The target is a DUF1488 domain-containing protein from Janthinobacterium, possibly a single domain of it. The binding site is a largely hydrophobic surface where loops meet a strand and a helix.

Target sequence: MPYEILRDSIALEQAGDAIRFHLSVFGVEKTCRITVTALRSLDQGQGGDLLVIFDTHRLRIGQRAFSYLSRDLLVSGVVLRALDF

Starting minibinder, 75 residues: SLKRKRKVAYSMLDHFYKQEGNEEGAKEKKKELESIKDAEEFKKKAREIFKDGLPDELPKLDAAFEQLEKQEARN

Modelled complex:
Amino acid sequence: MPYEILRDSIALEQAGDAIRFHLSVFGVEKTCRITVTALRSLDQGQGGDLLVIFDTHRLRIGQRAFSYLSRDLLVSGVVLRALDF
Amino acid sequence: SLKRKRKVAYSMLDHFYKQEGNEEGAKEKKKELESIKDAEEFKKKAREIFKDGLPDELPKLDAAFEQLEKQEARN
Repeated sequence: MPYEILRDSIALEQAGDAIRFHLSVFGVEKTCRITVTALRSLDQGQGGDLLVIFDTHRLRIGQRAFSYLSRDLLVSGVVLRALDF
Repeated sequence: SLKRKRKVAYSMLDHFYKQEGNEEGAKEKKKELESIKDAEEFKKKAREIFKDGLPDELPKLDAAFEQLEKQEARN
């Protein structure tokens, strides 16, 4: 796998508006975020726990972050919003 | 570190050679790098391998090594 979400890095941010996670891209660590709006959209508005939603869609979230970061490895990270899905 | 540079190069070789349908090419190139124990020698040889076989991806290899070196320097 050319990327991996670092499971110990997954955390809800203090403002409550995103989940932060680290993505290893070809072995280089990147700091990424996915917004609550994007998570709710992935969950189709069912209202579940945000960390559970993240884990349910972990592969899709990781692949989408990788698609952006693999184009320019000098970028330190990405913020995934609802429109990115 | 040599360990992290090796992971970078091997991960990219596996990924991009697989996209070309040439997984054996990745194995051959990894064998060329396997015995190298000096980090700067490894970086130089990896760059030669990419220049010859994956020239469009050489800038990505360079960027990854630069980011890795910056992250290691901060810690």

The binder's first helix lies against target Pro2, Phe26, Gly27 and Phe66. Its fourth helix meets target loop residues Leu73 and Leu74 and the strand from Val28 to Lys30. All structures here are computer models, and every effect on binding is predicted from them rather than measured. Substitutions are always in the binder, and each step is compared with the current lead, initially the starting design.

Step 1. In the first helix, Lys7 rests on target Gly27. In the fourth, Lys60 grazes target Ser70 and Leu73, while Gln67 packs against target Leu74 and hydrogen-bonds to its backbone. Do Lys7Glu, Lys60Arg and Gln67Glu strengthen binding?

Prediction: No, binding gets weaker. Glu67 trades Leu74 for target Val28 and a salt bridge with target Lys30, while binder Glu66 settles on Leu74. Positions 7 and 60 keep their contacts. A new salt bridge evidently does not guarantee a net gain.

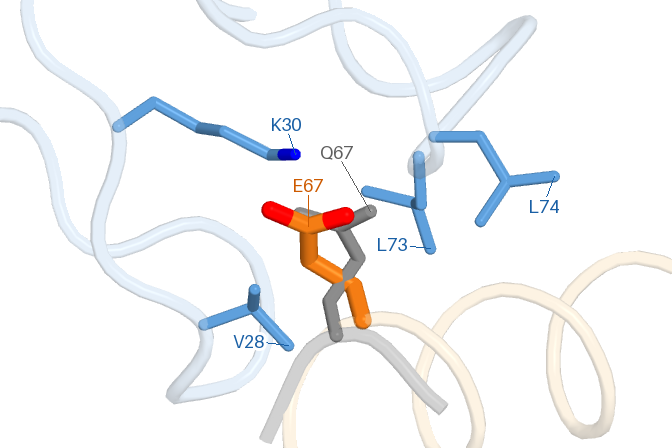
Gln67Glu near target Val28, Lys30 and Leu74, with the old side chain gray, the new one orange and target residues blue. The close-ups each come from a single predicted structure, whose polar contacts are dashed; the text goes by what most predictions agree on, which may be fewer bonds.

Step 2. Met12, in the first helix, lies against target Phe26, and Lys60 brushes target Ser70 and Leu73. Is Met12Gly with Lys60Val affinity-enhancing, affinity-reducing or affinity-neutral?

Prediction: Strongly affinity-reducing. The binder cannot be placed on the target with confidence. Glycine removes a hydrophobic side chain, and both new residues favor helices less than the old ones, so either could contribute.

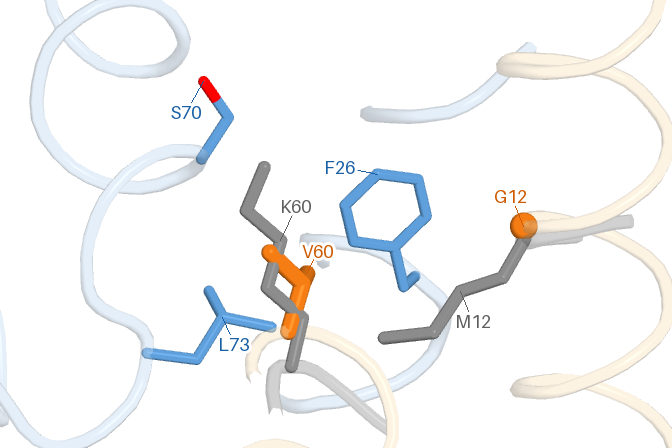
The Lys60Val and Met12Gly sites with target Phe26, Ser70 and Leu73.

Step 3. Along the fourth helix, Ala64 lightly touches target Val28 and Leu73, Glu66 skims target Leu74, and Gln67 bonds to that leucine's backbone. Do Ala64Val, Glu66Tyr and Gln67Arg improve recognition of the target?

Prediction: No, recognition worsens greatly. No reliable bound arrangement emerges, leaving no contacts to interpret. Three larger side chains so close together may crowd the interface.

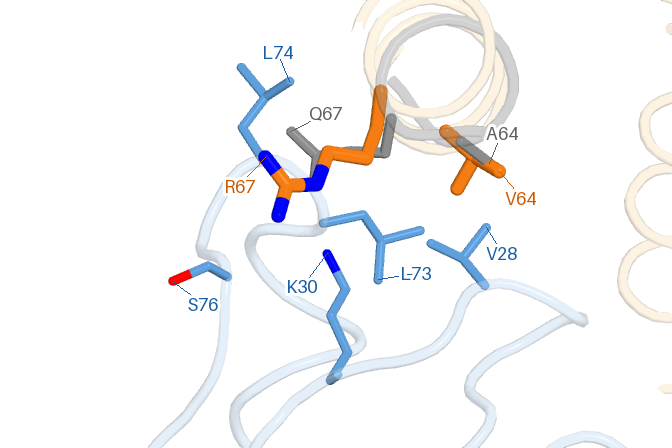
Gln67Arg and Ala64Val with target Val28, Lys30, Leu73 and Leu74.

Step 4. Phe16, in the first helix, packs against target Phe26. Ala64 just reaches target Val28 and Leu73, as Glu66 does target Leu74. Is the Phe16Leu, Ala64Phe, Glu66Ile variant a stronger or weaker binder than the current lead?

Prediction: Weaker. Phe64 gains target Val25, Phe26 and Val28, but Leu16 and Ile66 make no steady contact, and binder Ala63 and Gln67 stop packing against target Leu74. The large new ring may gain its contacts at its neighbors' expense.

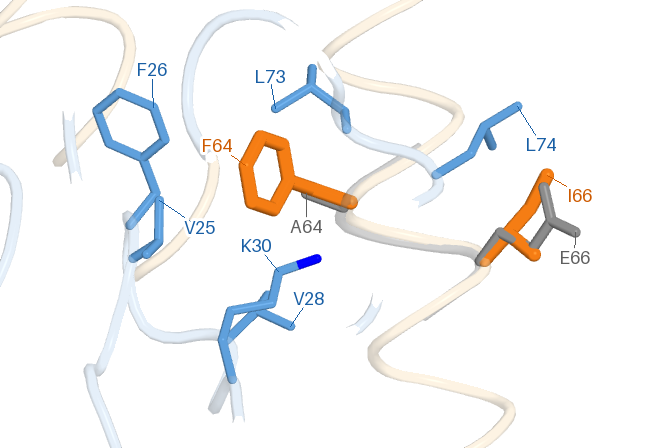
Ala64Phe and Glu66Ile with target Val25, Phe26, Val28 and Leu74.

Step 5. Ile36, in a binder loop, and Phe42, in the third helix, have no steady target contact, whereas Gln67 holds target Leu74. What is the binding consequence of Ile36Val, Phe42Leu and Gln67Glu?

Prediction: None. The result is about level, and the starting design stays. Val36 and Leu42 remain off the interface, Glu67 shifts to target Val28, and Glu66 picks up target Leu74, perhaps offsetting the lost hydrogen bond.

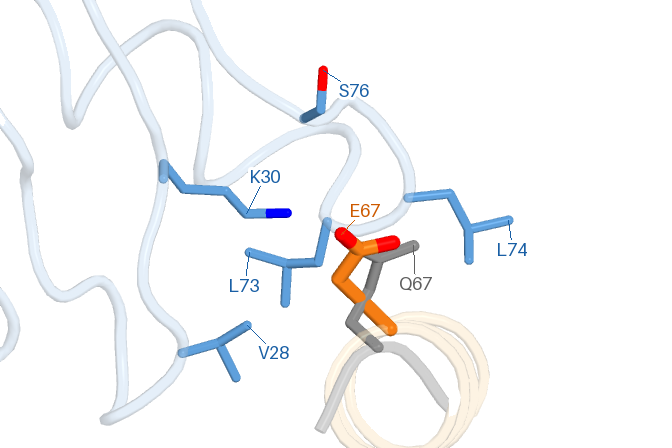
Gln67Glu with target Val28, Lys30 and Leu74.

Step 6. Lys7 sits on target Gly27 and Met12 on target Phe26, while Ala64 grazes target Val28 and Leu73. Will Lys7Leu, Met12Ile and Ala64Ser let the binder engage the target more strongly?

Prediction: No, far less strongly. The contacts do not explain it: the old ones persist, and Gln67 even adds a hydrogen bond to target Lys30. Branched isoleucine may fit less well than flexible methionine, or polar serine may suit its hydrophobic surroundings poorly.

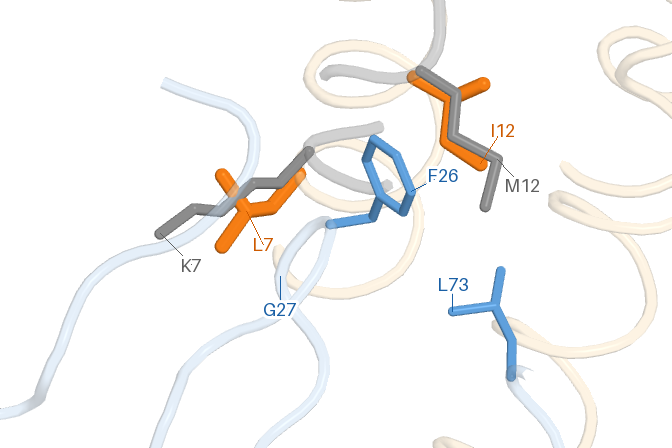
Lys7Leu and Met12Ile with target Phe26, Gly27 and Leu73.

Step 7. Ala63 nestles against target Leu73 and Leu74. Beside it, Ala64 brushes target Val28 and Leu73, and Glu66 target Leu74. Do Ala63Asp, Ala64Met and Glu66Ile strengthen binding?

Prediction: No, binding gets weaker. Met64 spreads over target Val25, Phe26, Val28 and Leu73, but Asp63 keeps only Leu74 and Ile66 finds no steady partner. The cost of putting a charge against leucine may outweigh the added packing.

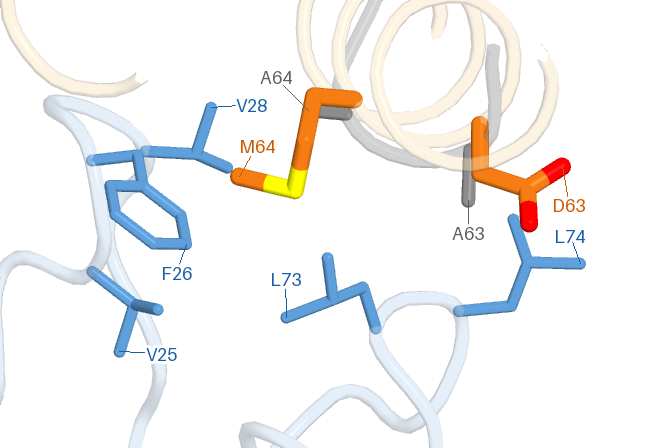
Ala64Met and Ala63Asp with target Val25, Phe26, Val28, Leu73 and Leu74.

Step 8. His15, in the first helix, lies among target Pro2, Phe26 and Phe66, while Gly53, in the third, has no lasting target contact. Is His15Tyr with Gly53Asp affinity-enhancing, affinity-reducing or affinity-neutral?

Prediction: Roughly affinity-neutral, so neither is kept. Tyr15 meets the same three residues and Asp53 meets none. One aromatic ring seems able to stand in for the other.

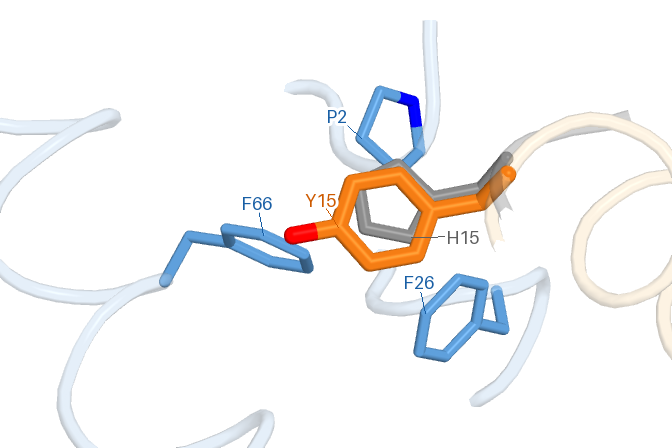
His15Tyr with target Pro2, Phe26 and Phe66.

Step 9. Glu66 skims target Leu74, Gln67 packs against it and bonds to its backbone, and Lys70, further along the fourth helix, makes no steady contact. Do Glu66Ile, Gln67Ser and Lys70Arg improve recognition of the target?

Prediction: Yes, recognition improves, and this variant becomes the current lead. Ile66 packs against target Leu74, Arg70 brushes it, and Ser67 hydrogen-bonds to target Lys30. Ile66 made no steady contact in steps 4 and 7, so shortening residue 67 may give it access to the leucine, though no substitution can be credited alone.

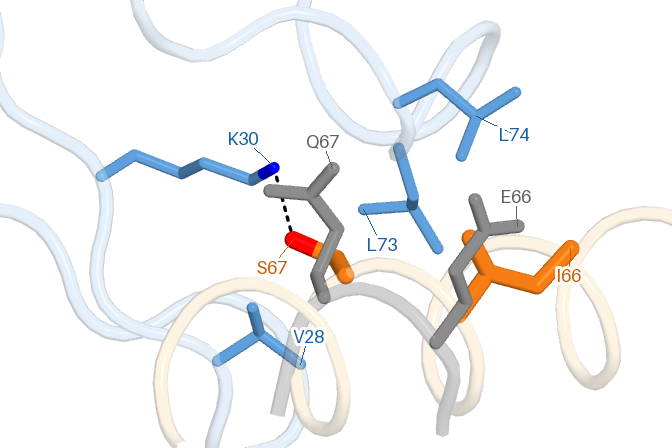
Gln67Ser and Glu66Ile with target Val28, Lys30, Leu73 and Leu74.

Step 10. Lys60 lightly touches target Ser70 and Leu73, and Ser67 bonds to target Lys30. Is the Lys60Asn, Ser67Ala variant a stronger or weaker binder than the current lead?

Prediction: Weaker. Asn60 hydrogen-bonds to the backbone of target Ser70 and Leu73, and binder Glu57 gains a salt bridge with target Arg71. Ala67, however, only grazes target Val28. The serine hydroxyl may be worth more than the new polar contacts, which must compete with water.

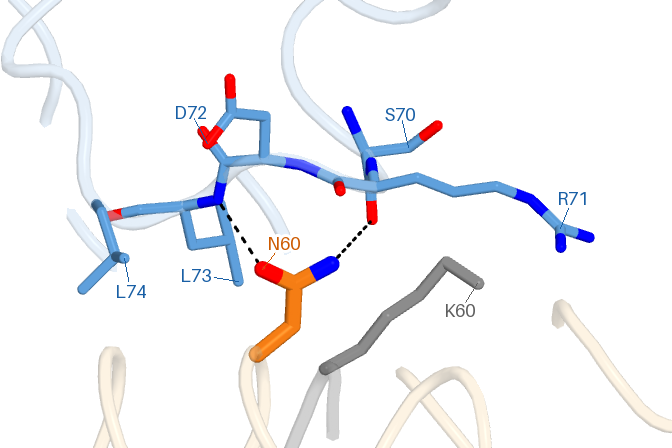
Lys60Asn with target Ser70, Arg71 and Leu73.

Step 11. In the first helix, Val8 just reaches target Phe26 and Val28, and Met12 rests on Phe26. What is the binding consequence of Val8Leu and Met12Phe?

Prediction: Decline. Leu8 packs against target Val28, Phe12 adds target Leu73, and binder Arg4 bonds to the backbone of target Gly27. These gains leave the result unexplained, though the extra bulk might strain the fit.

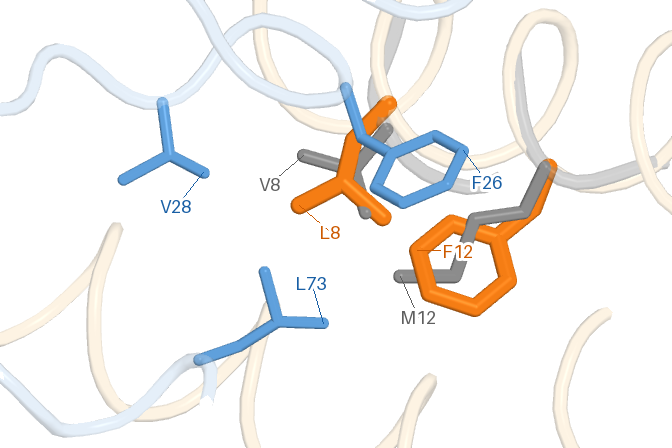
Met12Phe and Val8Leu with target Phe26, Val28 and Leu73.

Step 12. His15 contacts target Pro2, Phe26 and Phe66, and Gln71, in the fourth helix, hydrogen-bonds to the backbone of target Glu29. Will His15Tyr and Gln71Asn let the binder engage the target more strongly?

Prediction: Yes, more strongly, and both join the current lead. Each keeps its predecessor's contacts, while binder Leu68 eases off target Val28. Since His15Tyr was part of a neutral pair in step 8, the shorter amide at 71 may be what helps, but the background differs and the credit is uncertain.

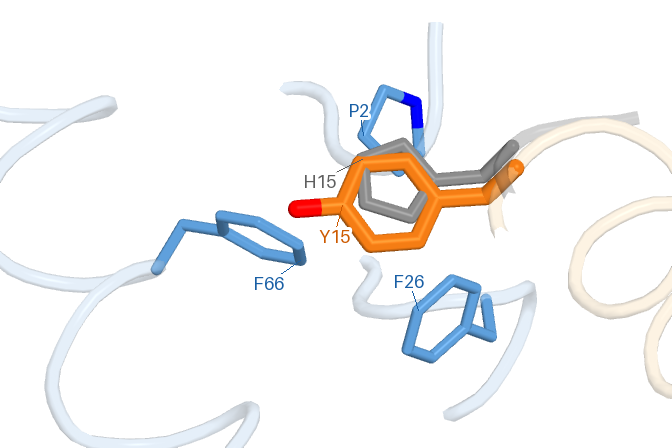
His15Tyr beside target Pro2, Phe26 and Phe66.

Step 13. Neither Arg4, in the first helix, nor the loop residue Ile36 touches the target consistently. Do Arg4Lys and Ile36Val strengthen binding?

Prediction: No, binding stays about the same, and neither is kept. The new residues also make no steady contact, as seems natural for conservative changes outside the interface.

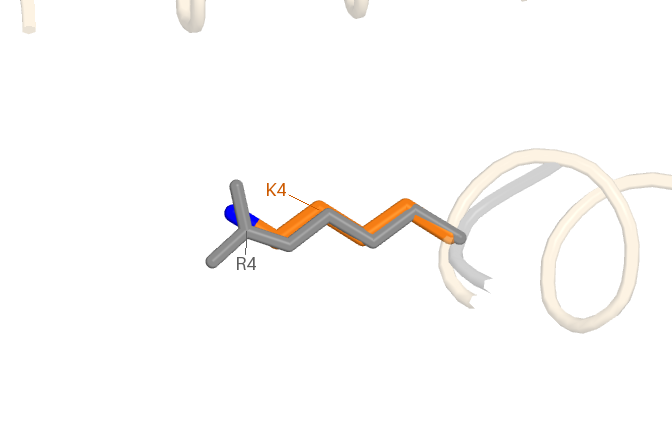
Arg4Lys, with no target residue near enough to draw.

Step 14. Lys7 lies on target Gly27, Tyr15 on target Pro2, Phe26 and Phe66, and Ala63 on target Leu73 and Leu74. Is the combination of Lys7Val, Tyr15Phe and Ala63Trp affinity-enhancing, affinity-reducing or affinity-neutral?

Prediction: Strongly affinity-reducing. Phe15 keeps its partners, Val7 loosens, and Trp63 reaches target Val28, Lys30 and Leu73. Meanwhile Ile66 loses its packing, and Ser67 and Asn71 their hydrogen bonds, suggesting that tryptophan wedges the fourth helix out of position.

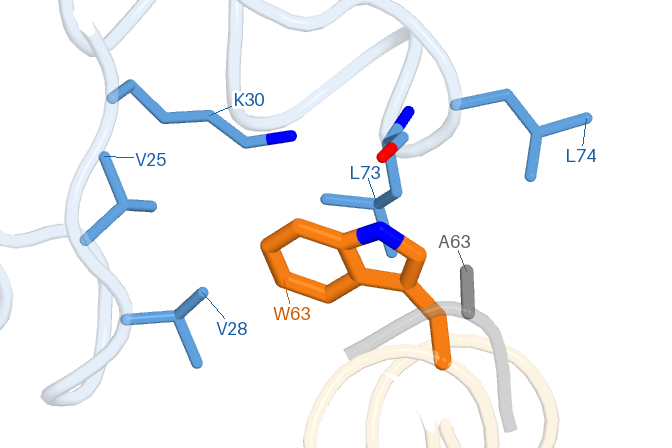
Ala63Trp with target Val28, Lys30, Leu73 and Leu74.

Step 15. Val8 grazes target Phe26 and Val28, Ile66 packs against target Leu74, and Leu68 brushes target Val28. Do Val8Ile, Ile66Met and Leu68Phe improve recognition of the target?

Prediction: No, recognition worsens sharply. Ile8 presses on Val28, and Met66 and Phe68 keep the old contacts, but Asn71 loses its bond to target Glu29. Added bulk around Val28 may hold the binder off the strand.

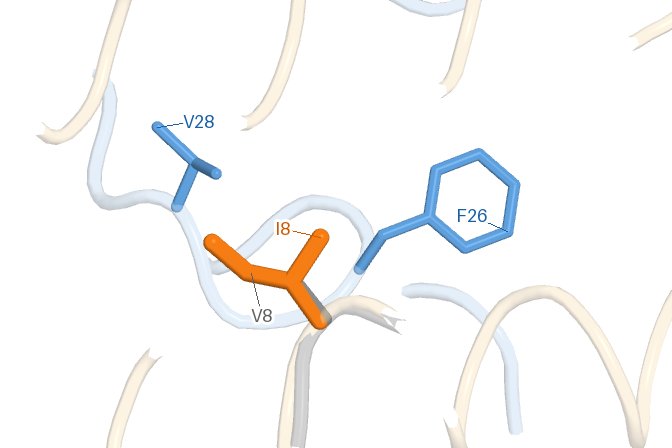
Val8Ile with target Phe26 and Val28.

Step 16. Tyr15 sits among target Pro2, Phe26 and Phe66, Leu68 skims target Val28, and Asn71 bonds to target Glu29. Is the Tyr15Arg, Leu68Glu, Asn71Ser variant a stronger or weaker binder than the current lead?

Prediction: Much weaker. The modelled complex is too uncertain to assign contacts. Two charges arrive at hydrophobic surfaces and the bonding amide disappears, any of which could be responsible.

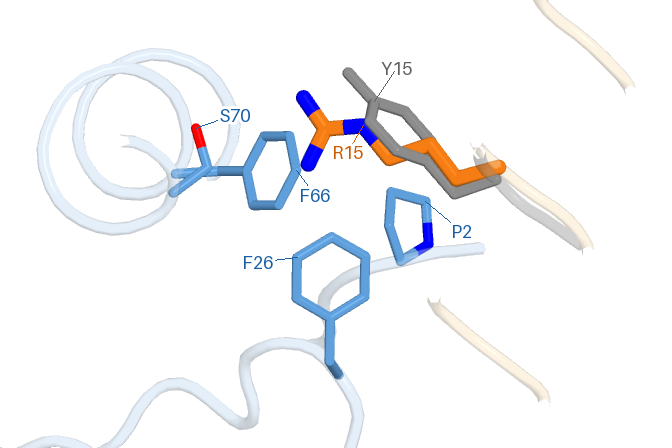
Tyr15Arg, laid onto the earlier design's pose, with target Pro2, Phe26, Phe66 and Ser70.

Step 17. Lys60 grazes target Ser70 and Leu73, Ala63 rests on target Leu73 and Leu74, and Asn71 holds the backbone of target Glu29. What is the binding consequence of Lys60Glu, Ala63Ser and Asn71Ile?

Prediction: Decline, and a large one. Glu60 bonds to the backbone of Leu73 and Ser63 keeps both leucines, but Ile71 loses touch and Ser67 releases target Lys30. Isoleucine's side chain cannot hydrogen-bond, and losing both links to the strand is a likely cause.

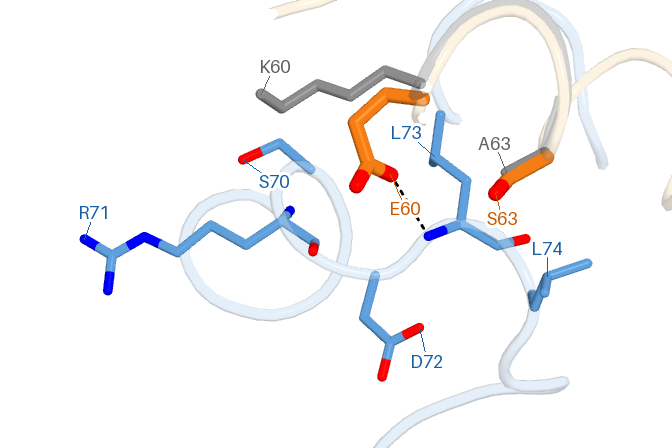
Ala63Ser and Lys60Glu with target Ser70, Leu73 and Leu74.

Step 18. Tyr15 packs against target Pro2, Phe26 and Phe66, and Ile66 against target Leu74. Will Tyr15Trp and Ile66Trp let the binder engage the target more strongly?

Prediction: No, far less strongly. Trp15 keeps the same partners, but Trp66 has none, and Ser67 and Asn71 both lose their hydrogen bonds. Either large ring may shift the binder away from the strand.

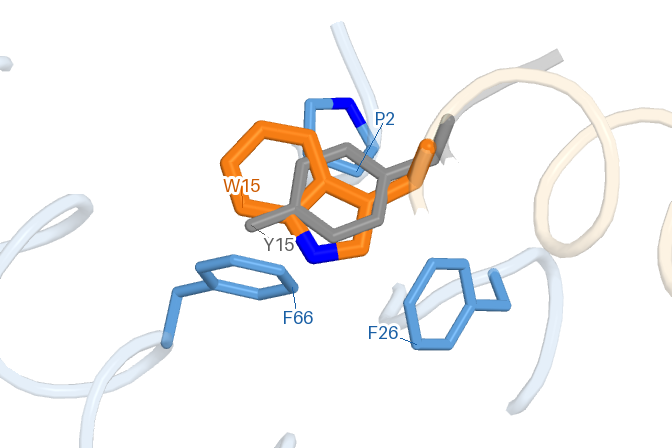
Tyr15Trp with target Pro2, Phe26 and Phe66.

The best design overall comes from step 12. It carries His15Tyr, Glu66Ile, Gln67Ser, Lys70Arg and Gln71Asn, has a confidently modelled interface, and is predicted to bind better than the start.

Final sequence: SLKRKRKVAYSMLDYFYKQEGNEEGAKEKKKELESIKDAEEFKKKAREIFKDGLPDELPKLDAAFISLERNEARN

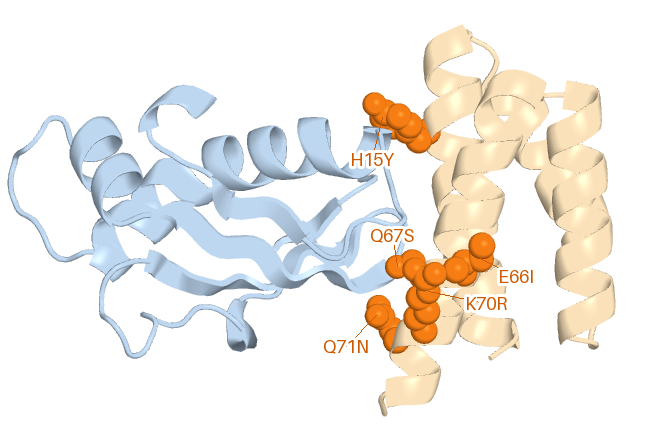
The final complex, with the target pale blue, the binder pale orange and side chains that differ from the start as orange spheres.

The predictions favor a binder that surrounds target Phe26 with Ser11, Met12 and Phe16, rests Lys7 on target Gly27, and sets a ring such as Tyr15 among target Pro2, Phe26 and Phe66. In the fourth helix they favor small Ala63 against target Leu73 and Leu74, aliphatic Ile66 on Leu74, and two short polar side chains facing the strand: Ser67 for target Lys30 and Asn71 for the backbone of target Glu29.

Because substitutions came in groups, the cautions are inferences. The predictions disfavor extra bulk at binder positions 8, 63 and 64, replacement of Met12, and charges against the hydrophobic surfaces. Added contacts often accompany weaker predicted binding, and every variant seen to lose the bond to target Glu29 fares far worse.